A site built largely from small side chains and exposed backbone gives an antibody little to grip. On this ArsR-family DNA-binding transcriptional regulator from Actinomycetes, the site combined glycine, alanine, proline and threonine on helices with a short loop carrying an aspartate and two valines, so a binder had to cover nonpolar surface while accommodating the polar groups beside it.

Target sequence: MSDGVFAALANPTRRAVLTLLQRNGPMAVGDIAAALDVVGPTLSGHLKVLRAADLVDTRRQGTTIRYVTKMSVLEGAIAELMENMRLGARNGEVSDGDD

Starting antibody Fv: VH: QVQLQESGPGLVKPSETLSLTCTVSGFSVSGYGWHWVRQAPGKGLEWLGVIEYDGDTDYNTPFTSRLTISVDTSKNQFSLKLSSVTAADTAVYYCARFDNDASIHWGQGTLVTVSS VL: EIVLTQSPDFQSVTPKEKVTITCRASQSIDGFLHWYQQKPDQSPKLLIKHATTLVSGIPSRFSGSGSGTDFTLTINSLEAEDAATYYCQQVMTLPLTFGQGTKLEIK

Folding the sequences together gives this model.
């Protein structure tokens, strides 16, 4: 799960899509393409990768499909990475007590 | 500043392979789609194909058996090979980028003549 | 494949007049349409992106309108330097396709 999220984030266009959606809220594919100057087929590929990583979802509004970010997924992947790094740094602290 | 520059032989014999390179400067080829377009003398623009950000290629239907597009990230270049050429392949060939925050970019074009 | 049909194929125009060029798509392309100007021996120059957005540096006499299947490029008050061939391009689906072109000449 986390590996899929970081793989999806490894492309500048996909990061730009997420930033745009977070800033503007739900957007139709045409509006995303216009804002980022990306041709439709290329954007469709990026959105497929983002959706497979669960970083975006779709909402239907009549005949229009709008994309939204799933920030909890991004936040969860980042939190997991940070916890793994802290666990490595705390390698010598066995059986630490709960607080 | 992004710049695209086509290079390659201007004259190709019938039945041989047309080979062109687009050198990209000011921008990395990695992570973006790269296109080839051509224009026969006095005619309109014809899209040939793309190599996408992930390395997948897609070619216009008439060219699927003859066209190869590839990328060389170490040289920051992408290339076109068109096999079994005829006089109908005489055209100005353009490399282009059509995606992402940078503006749409075309190379200056290079004329390739197919003649004995 | 999405066919783009431009109209007219050719137009001879007096300076200062308003010119309209149309592009009709064989199926909806939403706003995924670009307009280019091409002068002899030059690469295409982008004028309008995504049907309506004027590209930075392009004179404000150029404008684009439309969505879906019917699109228009307008030149308000034509200038001599606008003599060129104009192309629409759809960028919604592969293969990317261009209109057949509209050649403008000055009377």
């Amino acid at each position: 799960m986390s590996d899929g999220v970081f793989a999806a984030l490894a492309n500048p266009t996909r990061r730009a899509v997420l930033t745009l959606l977070q800033r503007n809220g739900p957007m139709a594919v045409g509006d995303i393409a216009a804002a980022l100057d990306v041709v439709g087929p290329t954007l469709s590929g990026h959105l497929k990768v983002l959706r497979a990583a669960d970083l975006v979802d779709t909402r239907r509004q009549g005949t229009t499909i709008r994309y939204v970010t799933k920030m909890s997924v991004l936040e969860g992947a980042i939190a997991e990475l940070m916890e793994n790094m802290r666990l490595g740094a705390r390698n010598g602290e066995v059986s630490d007590g709960d607080d | 500043q992004v710049q695209l520059q086509e290079s390659g032989p201007g004259l190709v014999k019938p039945s041989e392979t047309l080979s062109l390179t687009c050198t990209v400067s000011g921008f990395s080829v990695s992570g973006y789609g790269w296109h080839w377009v051509r224009q026969a003398p006095g005619k309109g623009l014809e899209w040939l194909g793309v190599i996408e950000y992930d390395g997948d290629t897609d070619y216009n239907t008439p060219f699927t058996s003859r066209l190869t597009i590839s990328v060389d990230t170490s040289k920051n270049q992408f290339s076109l090979k068109l096999s079994s050429v005829t006089a109908a392949d005489t055209a100005v060939y353009y490399c282009a980028r059509f995606d992402n925050d940078a503006s749409i970019h075309w190379g200056q074009g290079t004329l390739v003549t197919v003649s004995s | 494949e999405i066919v783009l049909t431009q109209s007219p194929d050719f137009q001879s125009v007096t300076p200062k007049e308003k010119v309209t060029i149309t592009c009709r798509a064989s199926q909806s392309i939403d706003g995924f349409l670009h307009w280019y100007q091409q002068k002899p021996d030059q690469s295409p120059k982008l004028l309008i992106k995504h049907a309506t957005t004027l590209v930075s540096g392009i004179p404000s006499r150029f404008s684009g309108s439309g969505s879906g299947t019917d699109f228009t490029l307008t030149i308000n008050s034509l200038e001599a330097e606008d003599a060129a061939t104009y192309y629409c391009q759809q960028v919604m689906t592969l293969p990317l396709t261009f209109g057949q072109g509209t050649k403008l000449e000055i009377k």

Nothing was measured experimentally; all structures and binding effects were computed. Residues were numbered sequentially along each chain, without an antibody numbering scheme. Each variant was made from, and compared with, the best design up to that point, called the template.

The heavy-chain G31F + N100D change seemed to hurt predicted binding badly. Gly31 had hydrogen-bonded through its backbone to target Asn11, and Asn100 had shared a backbone hydrogen bond with target Asp37. The variant could not be placed reliably on the target. Crowding at position 31 or a new carboxylate beside Asp37 could have been responsible, but the two were not separated.

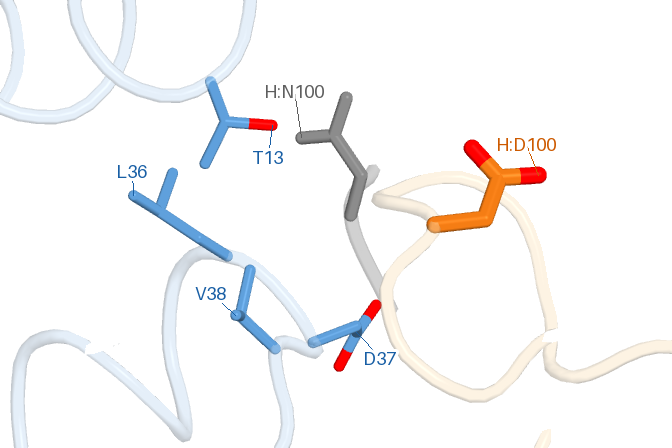
Heavy-chain N100D, with the old side chain in gray, the new one in orange, and target Thr13, Leu36, Asp37 and Val38 in blue. Dashes in these pictures mark polar contacts in a single prediction; a bond that most other predictions lack is treated as absent in the text.

Given heavy-chain G31Y + E52D + light-chain V91G, binding was expected to be greatly diminished. In the template, Gly31 bonded to target Asn11, Glu52 touched and hydrogen-bonded to target Thr42, and Val91 lay against target Val39 while its backbone bonded to target Gly40. No dependable complex emerged. The shorter aspartate might have fallen short of Thr42, and glycine had no side chain to cover Val39, though no single replacement could be blamed.

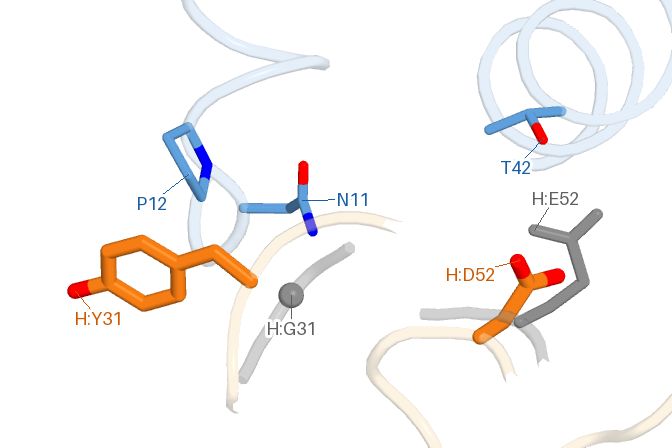
Heavy-chain G31Y + E52D, overlaid on the template's pose, with target Asn11, Pro12 and Thr42.

Next came heavy-chain F98R + light-chain V91Y, which was predicted to hurt binding severely. Phe98 and Val91 had both rested on target Val39, and without them the binding geometry was uncertain. A charge and a bulkier ring probably made a poor combination around that small hydrophobic side chain.

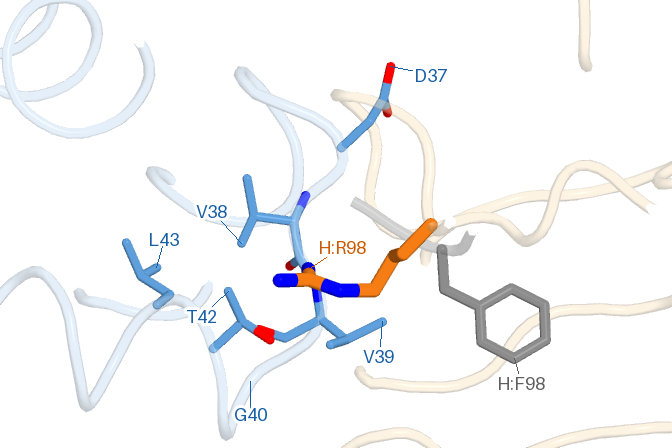
Heavy-chain F98R, overlaid on the template's pose, with target Asp37 to Gly40, Thr42 and Leu43.

The binder was changed by light-chain H50F, and a predicted enhancement of binding followed. His50 had covered target Ala33 and Ala34 and hydrogen-bonded to the Ala33 backbone. Phe50 gave up that bond, kept both alanines and also reached target Asp37. A nonpolar ring over these methyl groups was apparently worth more than the hydrogen bond. This variant became the template.

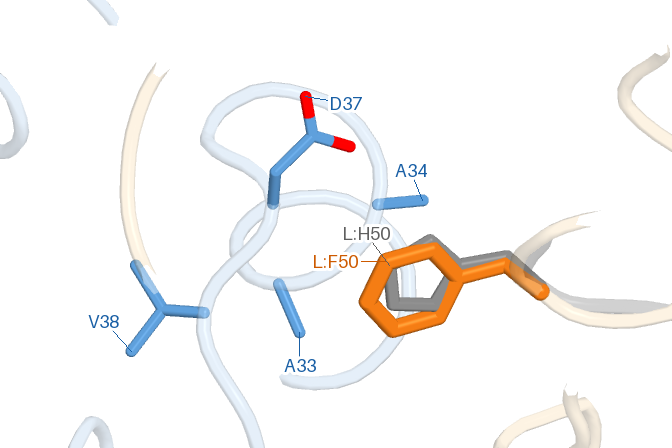
Light-chain H50F beside target Ala33, Ala34, Asp37 and Val38.

Heavy-chain F98E + light-chain F50H appeared to impair modelled binding greatly. Phe98 had only grazed target Asp37, Val38 and Val39 in the template, while Phe50 covered target Ala33, Ala34 and Asp37. The variant had no trustworthy placement. Since His50 merely restored the starting residue, Glu98 was the likely reason the pose was lost, perhaps because it brought negative charge to a loop that was already acidic and otherwise hydrophobic.

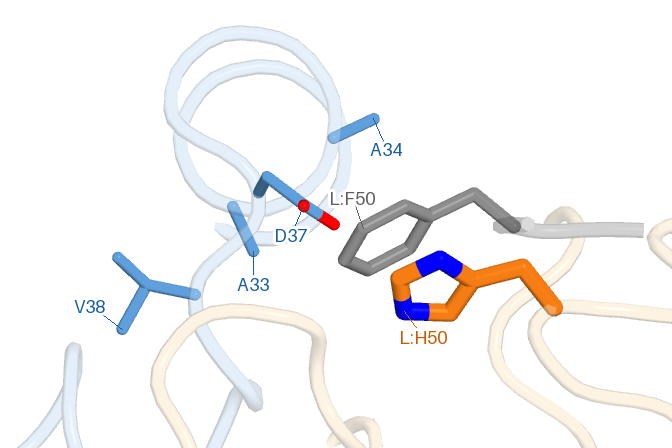
Light-chain F50H beside target Ala33, Ala34, Asp37 and Val38.

In the light-chain F32S variant, predicted recognition of the target was poorer than in the template. Phe32 had spread across target Gly30, Ala33 and Gly40, whereas serine made no lasting contact. Glycines leave the backbone open to a flat ring, and serine was presumably too short to reach that surface.

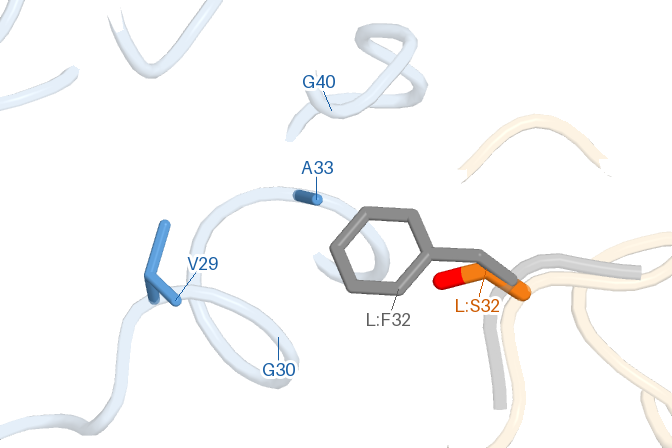
Light-chain F32S with target Val29, Gly30, Ala33 and Gly40.

The light-chain V91D change seemed to do great harm to computed binding. Valine had supplied nonpolar contact with target Val39 and a backbone hydrogen bond to target Gly40; with aspartate, the complex could not be modelled with confidence. The two side chains are similar in size, so the cost of stripping water from a carboxylate next to Val39 was a plausible cause.

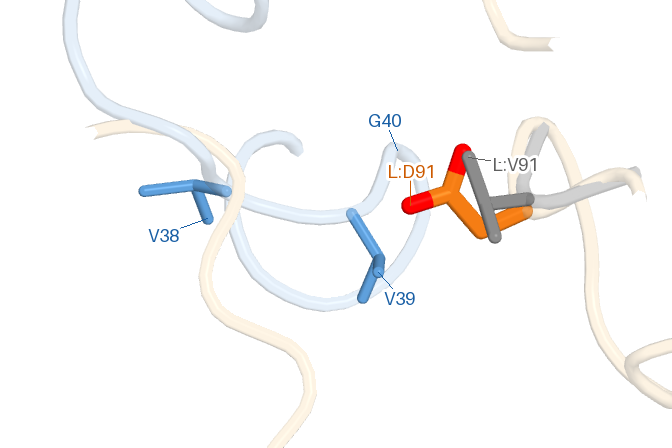
Light-chain V91D, overlaid on the template's pose, with target Val38, Val39 and Gly40.

Given heavy-chain G33P, binding was expected to be essentially unaltered. Gly33 had made no consistent contact, while proline leaned on target Thr42. Heavy-chain Asp99 also gained contact with target Val39 and a hydrogen bond to its backbone. These additions brought no clear benefit, for reasons the contacts did not reveal, and the template stayed as it was.

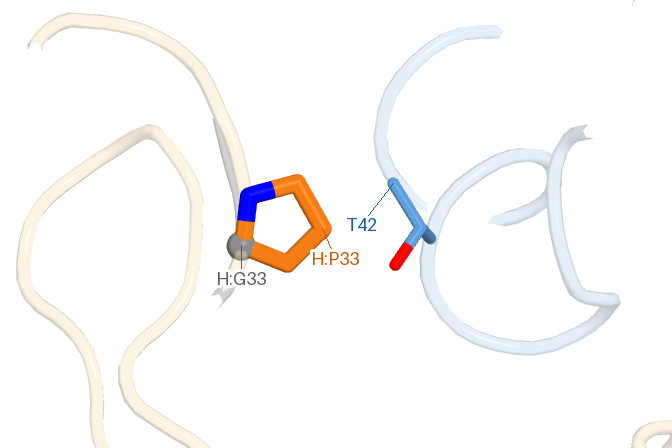
Heavy-chain G33P beside target Thr42.

Then came heavy-chain G33P + D99G + light-chain L94Y, which was predicted to help binding greatly. Pro33 again met target Thr42. Tyr94 preserved the leucine's contact with target Pro41 and added a hydrogen bond to Thr42, while Gly99 gave up the aspartate's contact with target Val38 and only brushed target Asp37. Tyrosine suited a neighboring proline and threonine by offering both a ring and a hydroxyl, and removing an acid near Asp37 may also have helped. Pro33 alone had been neutral, but the gain could not be assigned to either other replacement individually. All three entered the template.

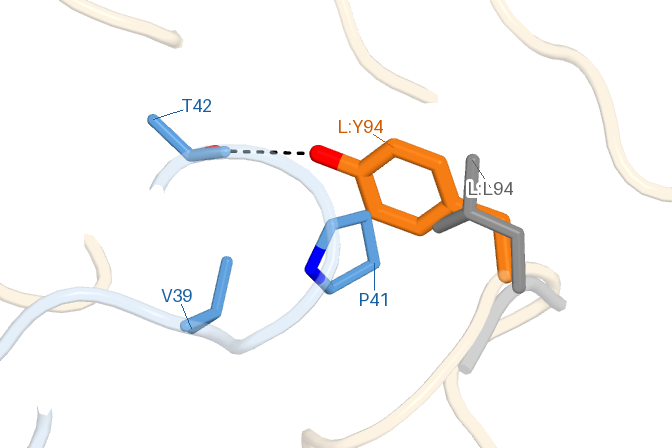
Light-chain L94Y with target Val39, Pro41 and Thr42.

The binder was changed by heavy-chain D101G + I104A, and the computed result was stronger binding. Asp101 had shared a backbone hydrogen bond with target Leu36, which Gly101 did not maintain. Position 104 had no regular contact before or after. The contacts therefore did not explain the gain, although reduced negative charge or a differently settled CDR-H3 loop might have. Both replacements were carried forward.

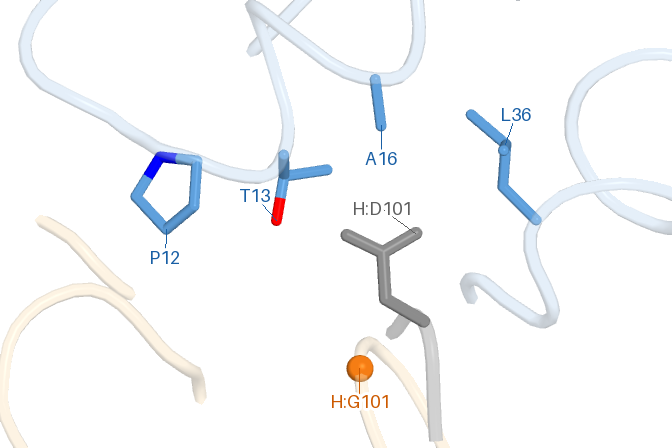
Heavy-chain D101G with target Pro12, Thr13, Ala16 and Leu36.

Heavy-chain Y32A + F98L + G99Q appeared to impair predicted binding. Ala32 lost the tyrosine's contact with target Pro12, and Leu98, like the phenylalanine, only skimmed target Asp37 and Val39. Gln99 hydrogen-bonded to target Thr13 and lay against target Val38, but heavy-chain Asn100 lost those same interactions, and heavy-chain Pro33 came away from target Thr42. The glutamine seemed to have taken over its neighbor's partners, leaving nothing new to offset the losses.

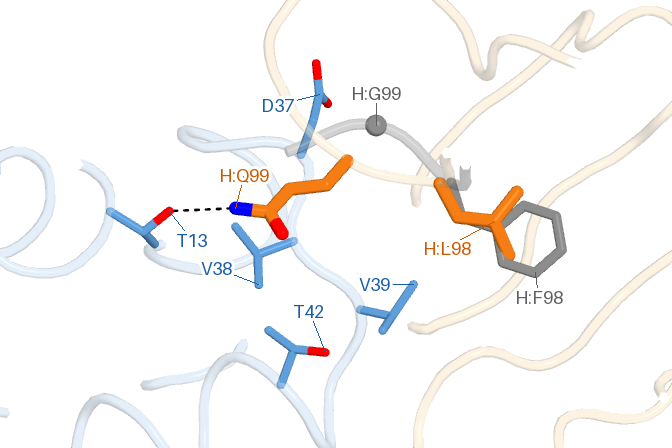
Heavy-chain G99Q + F98L with target Thr13, Asp37, Val38, Val39 and Thr42.

In the light-chain M92L variant, modelled recognition was about equal to that of the template. Both side chains made only glancing contact with target Gly40 and Pro41, so exchanging one nonpolar residue for another probably mattered little there. The template kept Met92.

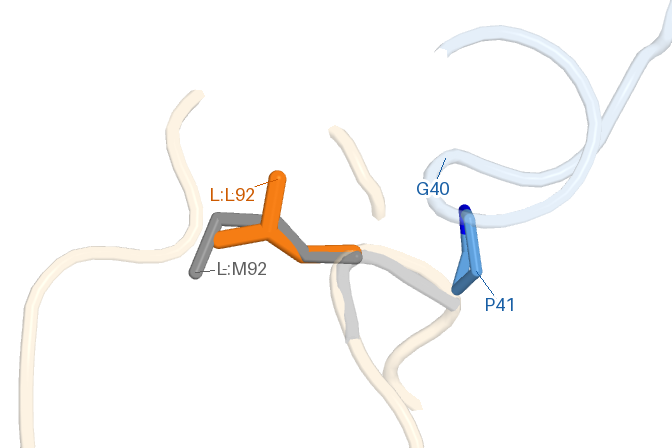
Light-chain M92L beside target Gly40 and Pro41.

The heavy-chain G31Y + light-chain F32Y + V91H change seemed to weaken predicted binding sharply. It altered the residue bonded to target Asn11, the ring over target Gly30, Ala33 and Gly40, and the valine against target Val39. No reliable arrangement was found. Each replacement added bulk or polarity where the fit may have been close, but the conservative tyrosine at position 32 could not be judged apart from the others.

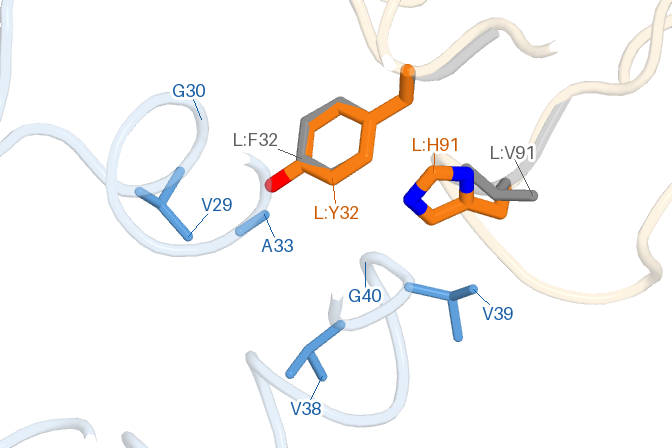
Light-chain F32Y + V91H, overlaid on the template's pose, with target Gly30, Ala33, Val39 and Gly40.

Given heavy-chain E52H + F98L + light-chain F32I, much weaker binding was expected. Glu52 had hydrogen-bonded to target Thr42, Phe98 had sat at the edge of target Asp37 and Val39, and Phe32 had covered the target's glycine and alanine patch. The new pose was too uncertain to read. Leu98 had been compatible with a defined complex earlier, which cast more suspicion on the loss of the carboxylate or of the flat light-chain ring.

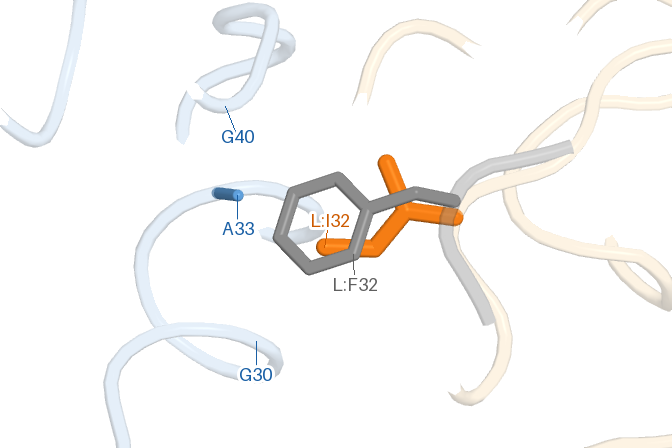
Light-chain F32I, overlaid on the template's pose, with target Gly30, Ala33 and Gly40.

Another variant carried heavy-chain Y53E + light-chain V91D + M92L, and it was predicted to hurt binding severely. Tyr53 had lain along target Thr42, Gly45 and His46 and hydrogen-bonded to the Gly45 backbone. Glu53 instead bonded to target Asn11 and His46. Nearby, heavy-chain Gly31 lost its bond to Asn11, and heavy-chain Tyr32 and Glu52 no longer rested on target Pro12 and Thr42, respectively. Asp91 retained the valine's contacts this time, so its earlier penalty was probably not a simple failure to fit, and Leu92 stayed peripheral. New backbone hydrogen bonds from heavy-chain Asn100 and Gly101 to target Asp37, and contact between light-chain Phe32 and target Val29, did not compensate.

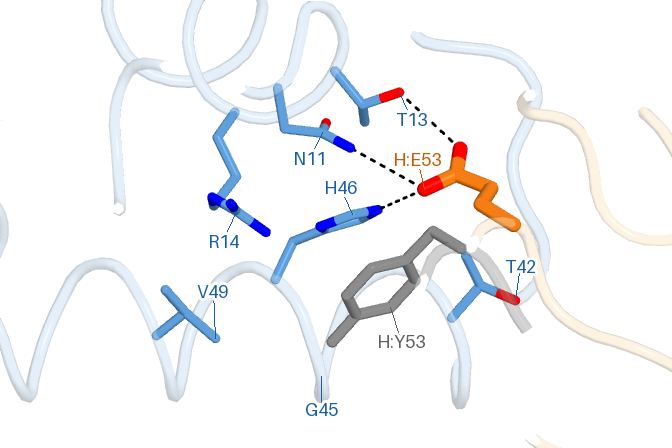
Heavy-chain Y53E with target Asn11, Thr42, Gly45 and His46.

The binder was changed by heavy-chain P33G + Y53E + light-chain M92G, and a large predicted impairment followed. Gly33 lost the proline's contact with target Thr42, Glu53 again traded the ring's contacts for hydrogen bonds to target Asn11 and His46, and Gly92 remained marginal. Heavy-chain Gly31 and Tyr32 again lost their hold on target Asn11 and Pro12, and light-chain Lys49 no longer lay against target Asp37. The losses shared by both Glu53 variants suggested that this replacement disturbed the neighboring CDR-H1 loop, although it was never tried alone.

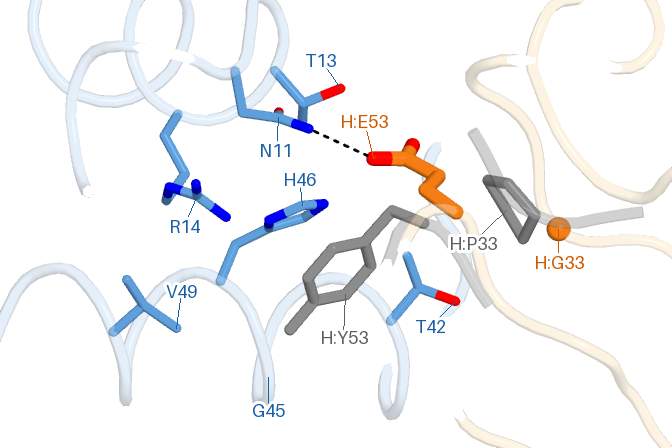
Heavy-chain Y53E + P33G with target Asn11, Thr42, Gly45 and His46.

The best design overall carried heavy-chain G33P + D99G + D101G + I104A and light-chain H50F + L94Y. It was predicted to bind far better than the starting antibody, with a confidently modelled interface.

Final sequence: VH: QVQLQESGPGLVKPSETLSLTCTVSGFSVSGYPWHWVRQAPGKGLEWLGVIEYDGDTDYNTPFTSRLTISVDTSKNQFSLKLSSVTAADTAVYYCARFGNGASAHWGQGTLVTVSS VL: EIVLTQSPDFQSVTPKEKVTITCRASQSIDGFLHWYQQKPDQSPKLLIKFATTLVSGIPSRFSGSGSGTDFTLTINSLEAEDAATYYCQQVMTYPLTFGQGTKLEIK

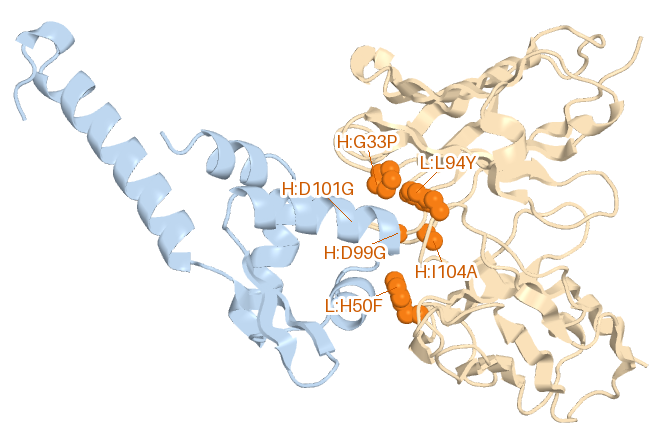
The whole final complex, with the target in pale blue, the binder in pale orange and the side chains that differ from the start as orange spheres.

On the light chain, the predictions favored aromatic rings over the target's small residues: Phe32 on target Gly30, Ala33 and Gly40, Phe50 on target Ala33 and Ala34, and Tyr94 on target Pro41 with a hydrogen bond to Thr42. They also favored a compact, nonpolar light-chain Val91 against target Val39. Light-chain Lys49 formed a salt bridge with target Asp37, but was never varied.

On the heavy chain, the favored arrangement surrounded target Thr42 with Pro33, a hydrogen-bonding Glu52 and an aromatic Tyr53 that extended to target Gly45 and His46. Heavy-chain Gly31 and Tyr32 held target Asn11 and Pro12, and a neutral heavy-chain Asn100, flanked by glycines, engaged target Thr13, Asp37 and Val38. These preferences rested mostly on combined replacements and were less certain individually.

The predictions disfavored aspartate at light-chain position 91 and serine in place of light-chain Phe32. Less directly, they argued against charge at heavy-chain position 98, bulk at heavy-chain position 31, acids near target Asp37, and polar replacements that won hydrogen bonds at the expense of existing contacts.